Client: The target is Enhancer of rudimentary homolog from Spirotrichea: MSATASTHTVVLLQFTEDENSRTYLDFDSINDALDGICQIYEQKLKVVNQDAQAITYDLCDLINYLDSIRDLSCLTYNDIQKTYIPHGRDWVKSKIYMSLKKQAK

The starting nanobody, numbered sequentially, is: QVQLVESGGGLAKPGGSLRLSCVATGTDGVIKGMGWYRQAPGKDRELVAEIRLYGGKNYADSVKGRFTISRDDAKNAVYLQMSDLKSEDTAVYYCNILVLSLEGGSFKNTFYWGQGTRVTVSS

Folding the sequences together gives this model.
Amino acid sequence: MSATASTHTVVLLQFTEDENSRTYLDFDSINDALDGICQIYEQKLKVVNQDAQAITYDLCDLINYLDSIRDLSCLTYNDIQKTYIPHGRDWVKSKIYMSLKKQAK
Amino acid sequence: QVQLVESGGGLAKPGGSLRLSCVATGTDGVIKGMGWYRQAPGKDRELVAEIRLYGGKNYADSVKGRFTISRDDAKNAVYLQMSDLKSEDTAVYYCNILVLSLEGGSFKNTFYWGQGTRVTVSS
């Protein structure tokens, strides 16, 4: 069902205590948003570890990074209610875990 | 043992085209992402383009509209079609892949880098 895969999702971020670190990203689906959040961490790893032939991180590493972000939340569009549903950091972590579990199977 | 085989680099004139290819072998897991980075002498390695498992693409601003990334999951291959080449595109281009595996009940995400293929754009 392609319509259910197209849930517009807004990710709201403040990386540090500095209010100038506030930004947002938007995605066509929840899966794209979760992937985008993972990519933020992955890009930081690639910058820091440019000389390594291989770099490994596990879920614990990612969760620790997400917990280091000052504010992290998502808004997912509900087409029935015609409104955005807010989700906090714990929802993001749970969805990432479920996505990884599904992808690794 | 994961191996990345890059090809398609070489010499091009400004305005010309090249097509880079990278084939991954020996992966023990799902390839979540594939991409190309480049490094000019004396500079940091920078993202050129990346394509993710669900088809999401990300391009550096300097190459948008000129380069196109694609992947072939049956071959575990990623391609970079480079058009309207400029002298600023001269660099070593590195293939990068992200592999998701499950090891001892833990999810492991591993980035692998290729050895690089040189692209030179000059008159």

Consultant: All structures and outcomes here come from computational prediction, not from an assay.

Client: The first step mutates the binder's CDR3 with K108R and Y112G. K108 touches target T56 and salt-bridges D58, while Y112 rests on target A54. Is the variant predicted to bind more strongly?

Consultant: No, it appears to bind more weakly than its parent, the starting design. R108 keeps T56 but loses the salt bridge, and G112 only grazes target Q53. Either loss could be responsible.

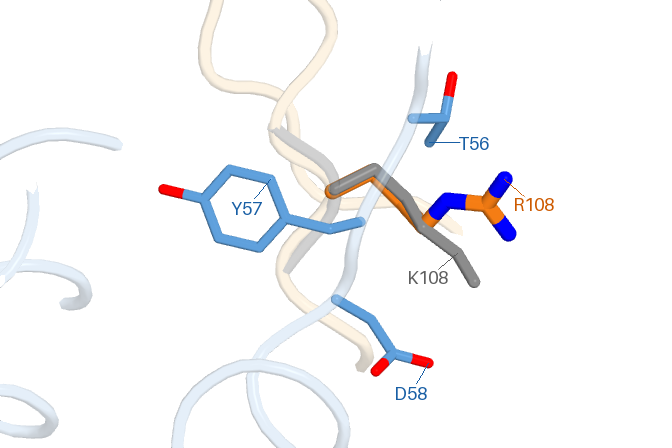
K108R beside target T56, Y57 and D58, with the old side chain gray, the new one orange and target residues blue. Throughout, dashed lines are the polar contacts of just the one model drawn; some don't hold up in repeat predictions, and the text doesn't count them.

Client: Next are K32S in CDR1 and E50A in CDR2. K32 touches target Q103; E50 hydrogen-bonds target Q39 and pairs with K46, but sits near the like-charged E42. Do they disrupt association?

Consultant: No, predicted association is unaffected, and the parent stays. S32 hardly reaches Q103, and A50 has no stable contact. Relief from repulsion may offset the lost bonds.

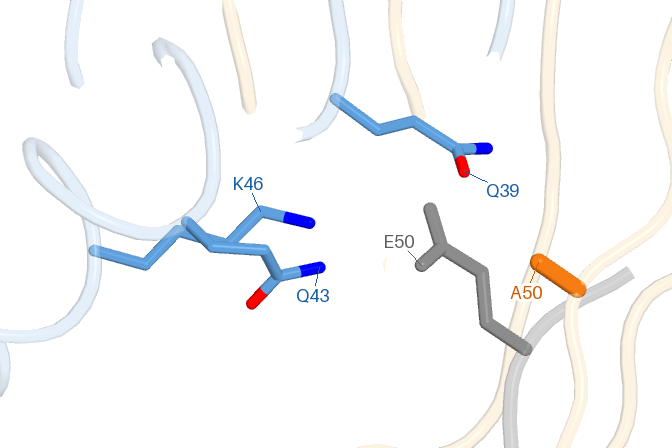
E50A with target Q39, Q43 and K46.

Client: F111, in CDR3, packs against target E42, K46 and Y57, with a backbone hydrogen bond to I55. How would binding shift with F111H?

Consultant: It would likely weaken greatly. Histidine keeps everything except Y57. A polar ring probably suits this partly hydrophobic site poorly.

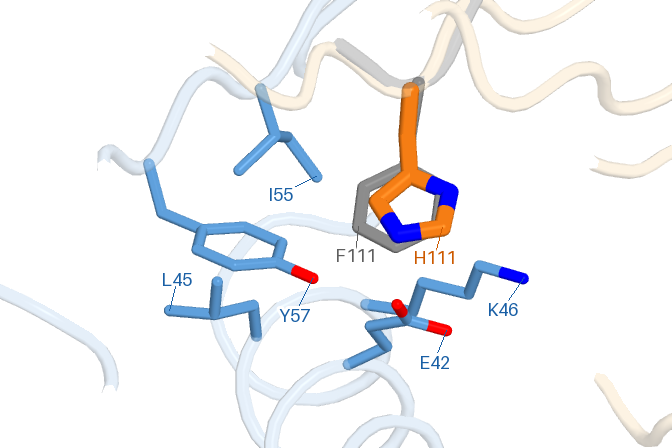
F111H with target E42, L45, K46, I55 and Y57.

Client: F107, also in CDR3, lies against target Y97, L100, K101 and A104. Should F107V bind worse than the parent?

Consultant: Yes, it is predicted to be worse. Valine loses Y97, suggesting that it is too short to cover this patch.

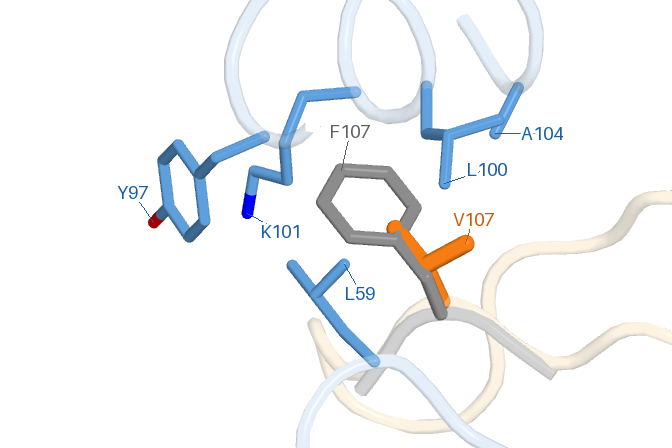
F107V with target L59, Y97, L100, K101 and A104.

Client: R52, in CDR2, packs on target D35 and Q39 and salt-bridges D35 and E42. Briefly, R52H and binding?

Consultant: The prediction is that it impairs it. Histidine makes just a hydrogen bond to Q39. Shorter and mostly neutral, it seems unable to bridge the two acids.

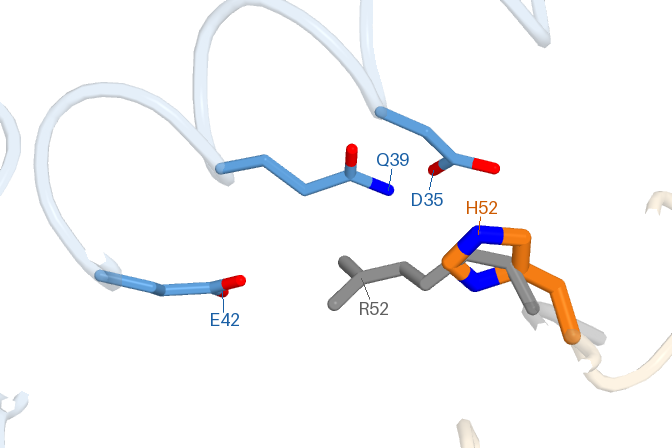
R52H with target D35, Q39 and E42.

Client: V30, in CDR1, only brushes target Q103. Is V30T predicted to bind more strongly?

Consultant: Yes, it appears to, and it becomes the parent. Threonine packs against Q103 and hydrogen-bonds its backbone, while binder F107 gains a backbone bond to target L59. The hydroxyl probably adds a polar anchor with little change in size.

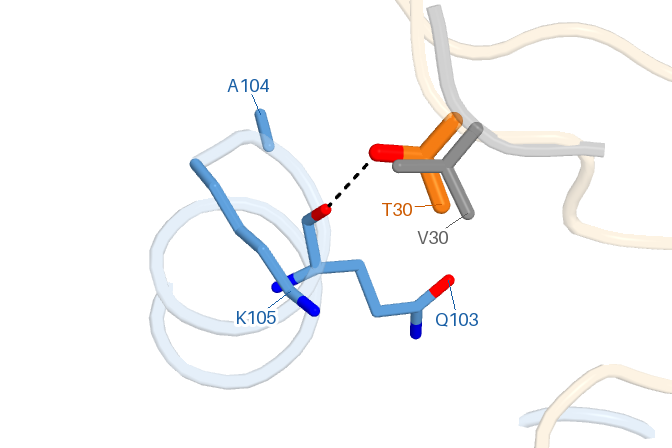
V30T with target Q103, A104 and K105.

Client: F107 now has that bond plus its packing on target Y97, L100, K101 and A104. Does F107L disrupt association?

Consultant: Yes, predicted association is weakened. Leucine holds the rest but loses A104. Like valine, it apparently cannot span what the ring covers.

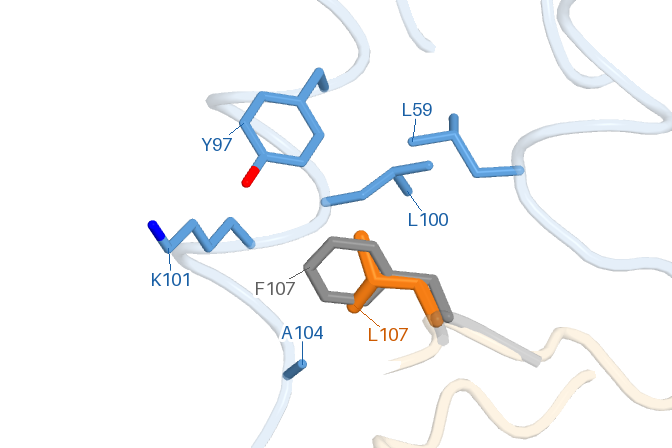
F107L with target L59, Y97, L100, K101 and A104.

Client: In CDR3, binder L100 packs on the target's own L100, Q103 and A104, and Y112 on target A54. How would binding shift with L100A and Y112R?

Consultant: It would likely weaken greatly. Alanine retains only Q103, and arginine skims Q53 and A54. Lost hydrophobic packing is a plausible cause, though the mutations cannot be separated.

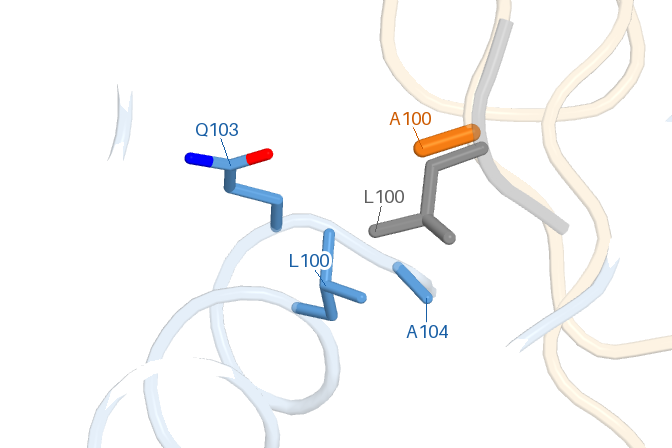
L100A with target L100, Q103 and A104.

Client: Y54, in CDR2, touches target N31 and Q103; F111 still meets target E42, K46, I55 and Y57. Should Y54G with F111I bind worse than the parent?

Consultant: No, it is expected to be about the same, so the parent stays. G54 loses its contacts. I111 keeps K46 and the I55 bond, trading E42 and Y57 for L45. Both changes may be tolerated, or they may cancel.

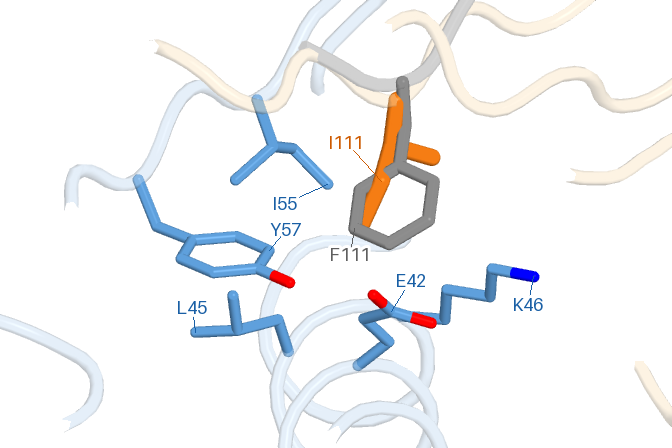
F111I with target E42, L45, K46, I55 and Y57.

Client: E50 hydrogen-bonds target Q39 near E42, and R52 bridges target D35 and E42. Briefly, E50D with R52P?

Consultant: The pair impairs predicted binding. D50 has no lasting contact, and P52 scarcely meets D35. The missing salt bridges may explain it, and proline could also strain the backbone.

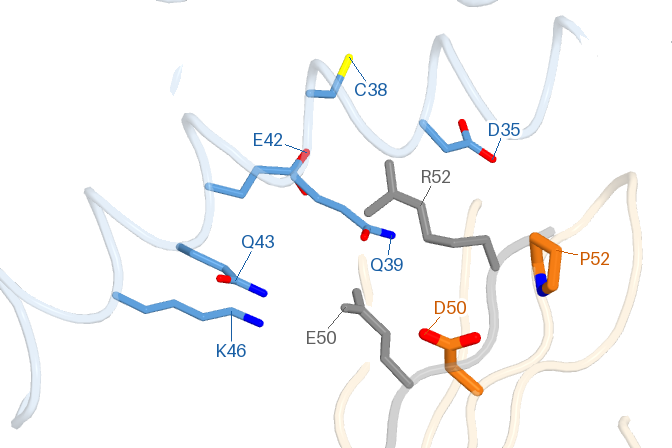
E50D and R52P with target D35, C38, Q39, E42, Q43 and K46.

Client: G56, in CDR2, grazes target D32. N109, in CDR3, packs on target Y57 and pairs with its backbone. Is G56R with N109L predicted to bind more strongly?

Consultant: Yes, it appears stronger, and both mutations join the parent. R56 salt-bridges target D32 and D35, hydrogen-bonds Q39 and packs on F27 and D32. L109 keeps the Y57 contacts. Extra positive charge plausibly suits the acidic helix, but leucine may contribute too.

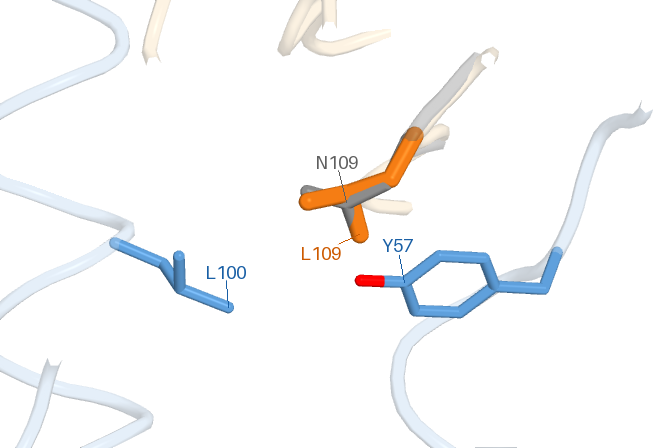
N109L with target Y57 and L100.

Client: R52 still bridges target D35 and E42, and binder L100 covers target L100, Q103 and A104. Do R52K and L100I disrupt association?

Consultant: Yes, in the prediction they do. Isoleucine keeps the same partners, but lysine merely brushes target Q39, and binder R56 loses its D35 bridge. Charge alone may not replace arginine, although isoleucine's shape could also matter.

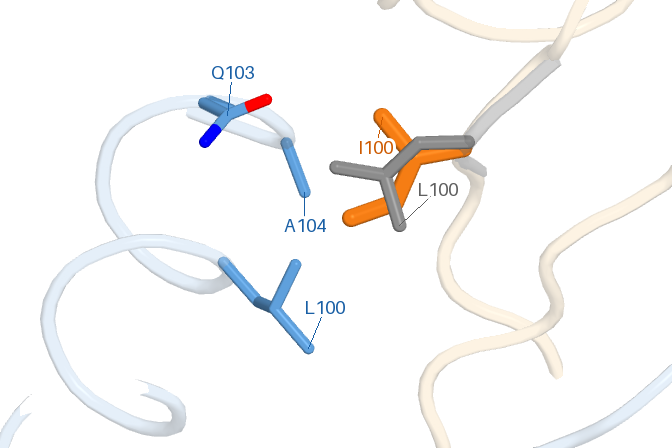
L100I with target L100, Q103 and A104.

Client: L109 holds target Y57 by backbone and packing. How would binding shift with L109V?

Consultant: It would probably not shift, and leucine stays. Valine keeps both contacts, and a backbone bond presumably depends little on side-chain length.

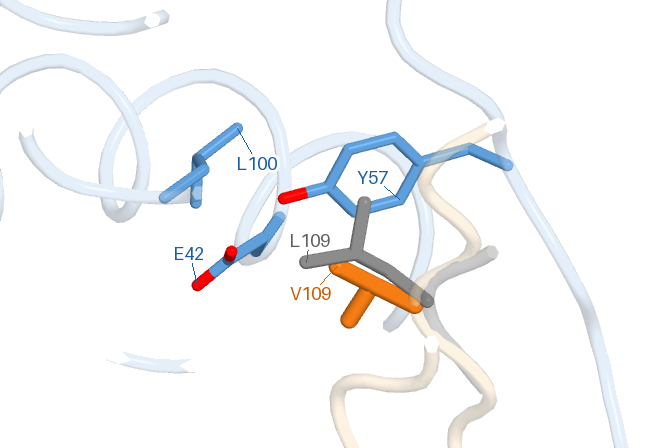
L109V with target E42, Y57 and L100.

Client: Now R52L and L109M, replacing the bridge to target D35 and E42 and the leucine on target Y57. Should this bind worse than the parent?

Consultant: No, it is predicted to be about the same, and is not kept. L52 only packs on D35, while M109 holds Y57 and adds target D58 and L100. That packing might compensate, so arginine at 52 is not indispensable in every setting.

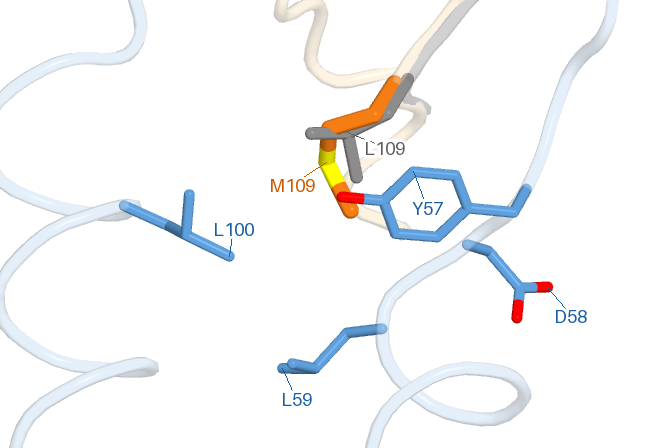
L109M with target Y57, D58, L59 and L100.

Client: F111 now packs on target E42, L45, K46 and Y57 and bonds to I55; Y112 rests on target A54. Briefly, F111I with Y112I?

Consultant: The pair improves predicted binding and becomes the parent. I111 keeps every partner and adds packing on I55, while I112 only skims Q53 and A54. Binder L98 also reaches target Y57. The branched side chain may fit more snugly, but F111I gave no gain alongside Y54G, so neither mutation earns sole credit.

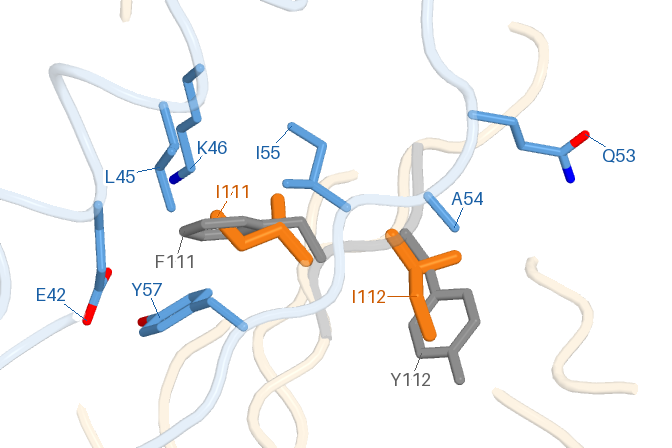
F111I and Y112I with target E42, L45, K46, Q53, A54, I55 and Y57.

Client: T110, in CDR3, hydrogen-bonds target T56. Is T110Q predicted to bind more strongly?

Consultant: No, it appears comparable, so threonine stays. Glutamine packs on T56 instead, suggesting that the hydrogen bond is replaceable.

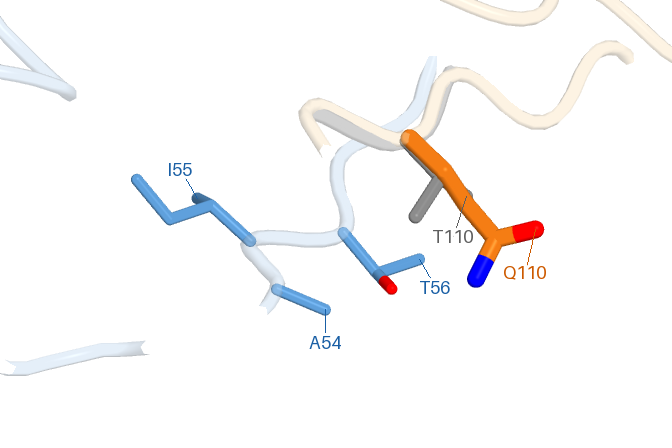
T110Q with target A54, I55 and T56.

Client: R56 engages target F27, D32, D35 and Q39. Does R56N disrupt association?

Consultant: Yes, predicted association suffers. Asparagine retains only packing on D32. This lone mutation supports the idea that arginine's reach and charge matter here.

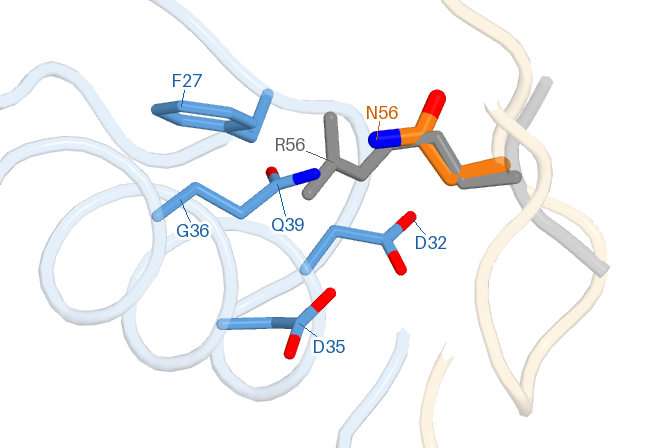
R56N with target F27, D32, D35, G36 and Q39.

Client: Which design comes out best?

Consultant: The one carrying V30T, G56R, N109L, F111I and Y112I, predicted to bind far better than the start, with a confidently modelled interface: QVQLVESGGGLAKPGGSLRLSCVATGTDGTIKGMGWYRQAPGKDRELVAEIRLYGRKNYADSVKGRFTISRDDAKNAVYLQMSDLKSEDTAVYYCNILVLSLEGGSFKLTIIWGQGTRVTVSS

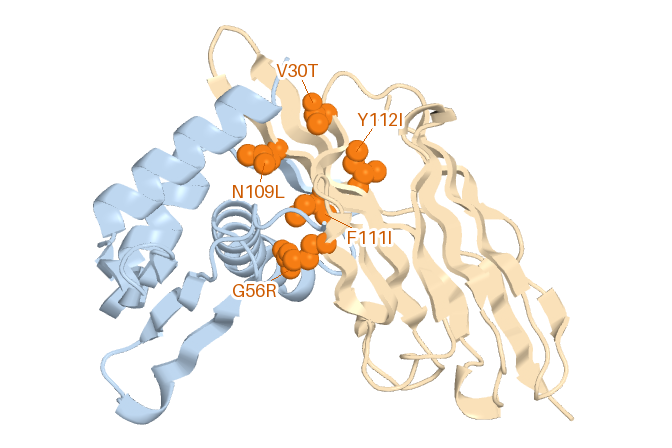
The final complex, with the target pale blue, the binder pale orange and side chains that differ from the start as orange spheres.

Client: What does this target want from a binder?

Consultant: The predictions favor a CDR3 that pairs its backbone with the target strand at I55 and Y57, through binder positions 111 and 109. They favor a hydrophobic side chain at 111, a phenylalanine at 107 spanning target Y97 to A104, and probably leucine at binder position 100. Arginines at 52 and 56 suit the acidic face formed by target D32, D35 and E42, and threonine at 30 suits the backbone of target Q103.

Positions 109 and 110 appear more forgiving. The predictions argue against histidine at 111 or 52, smaller aliphatic residues at 107, and a short neutral side chain at 56.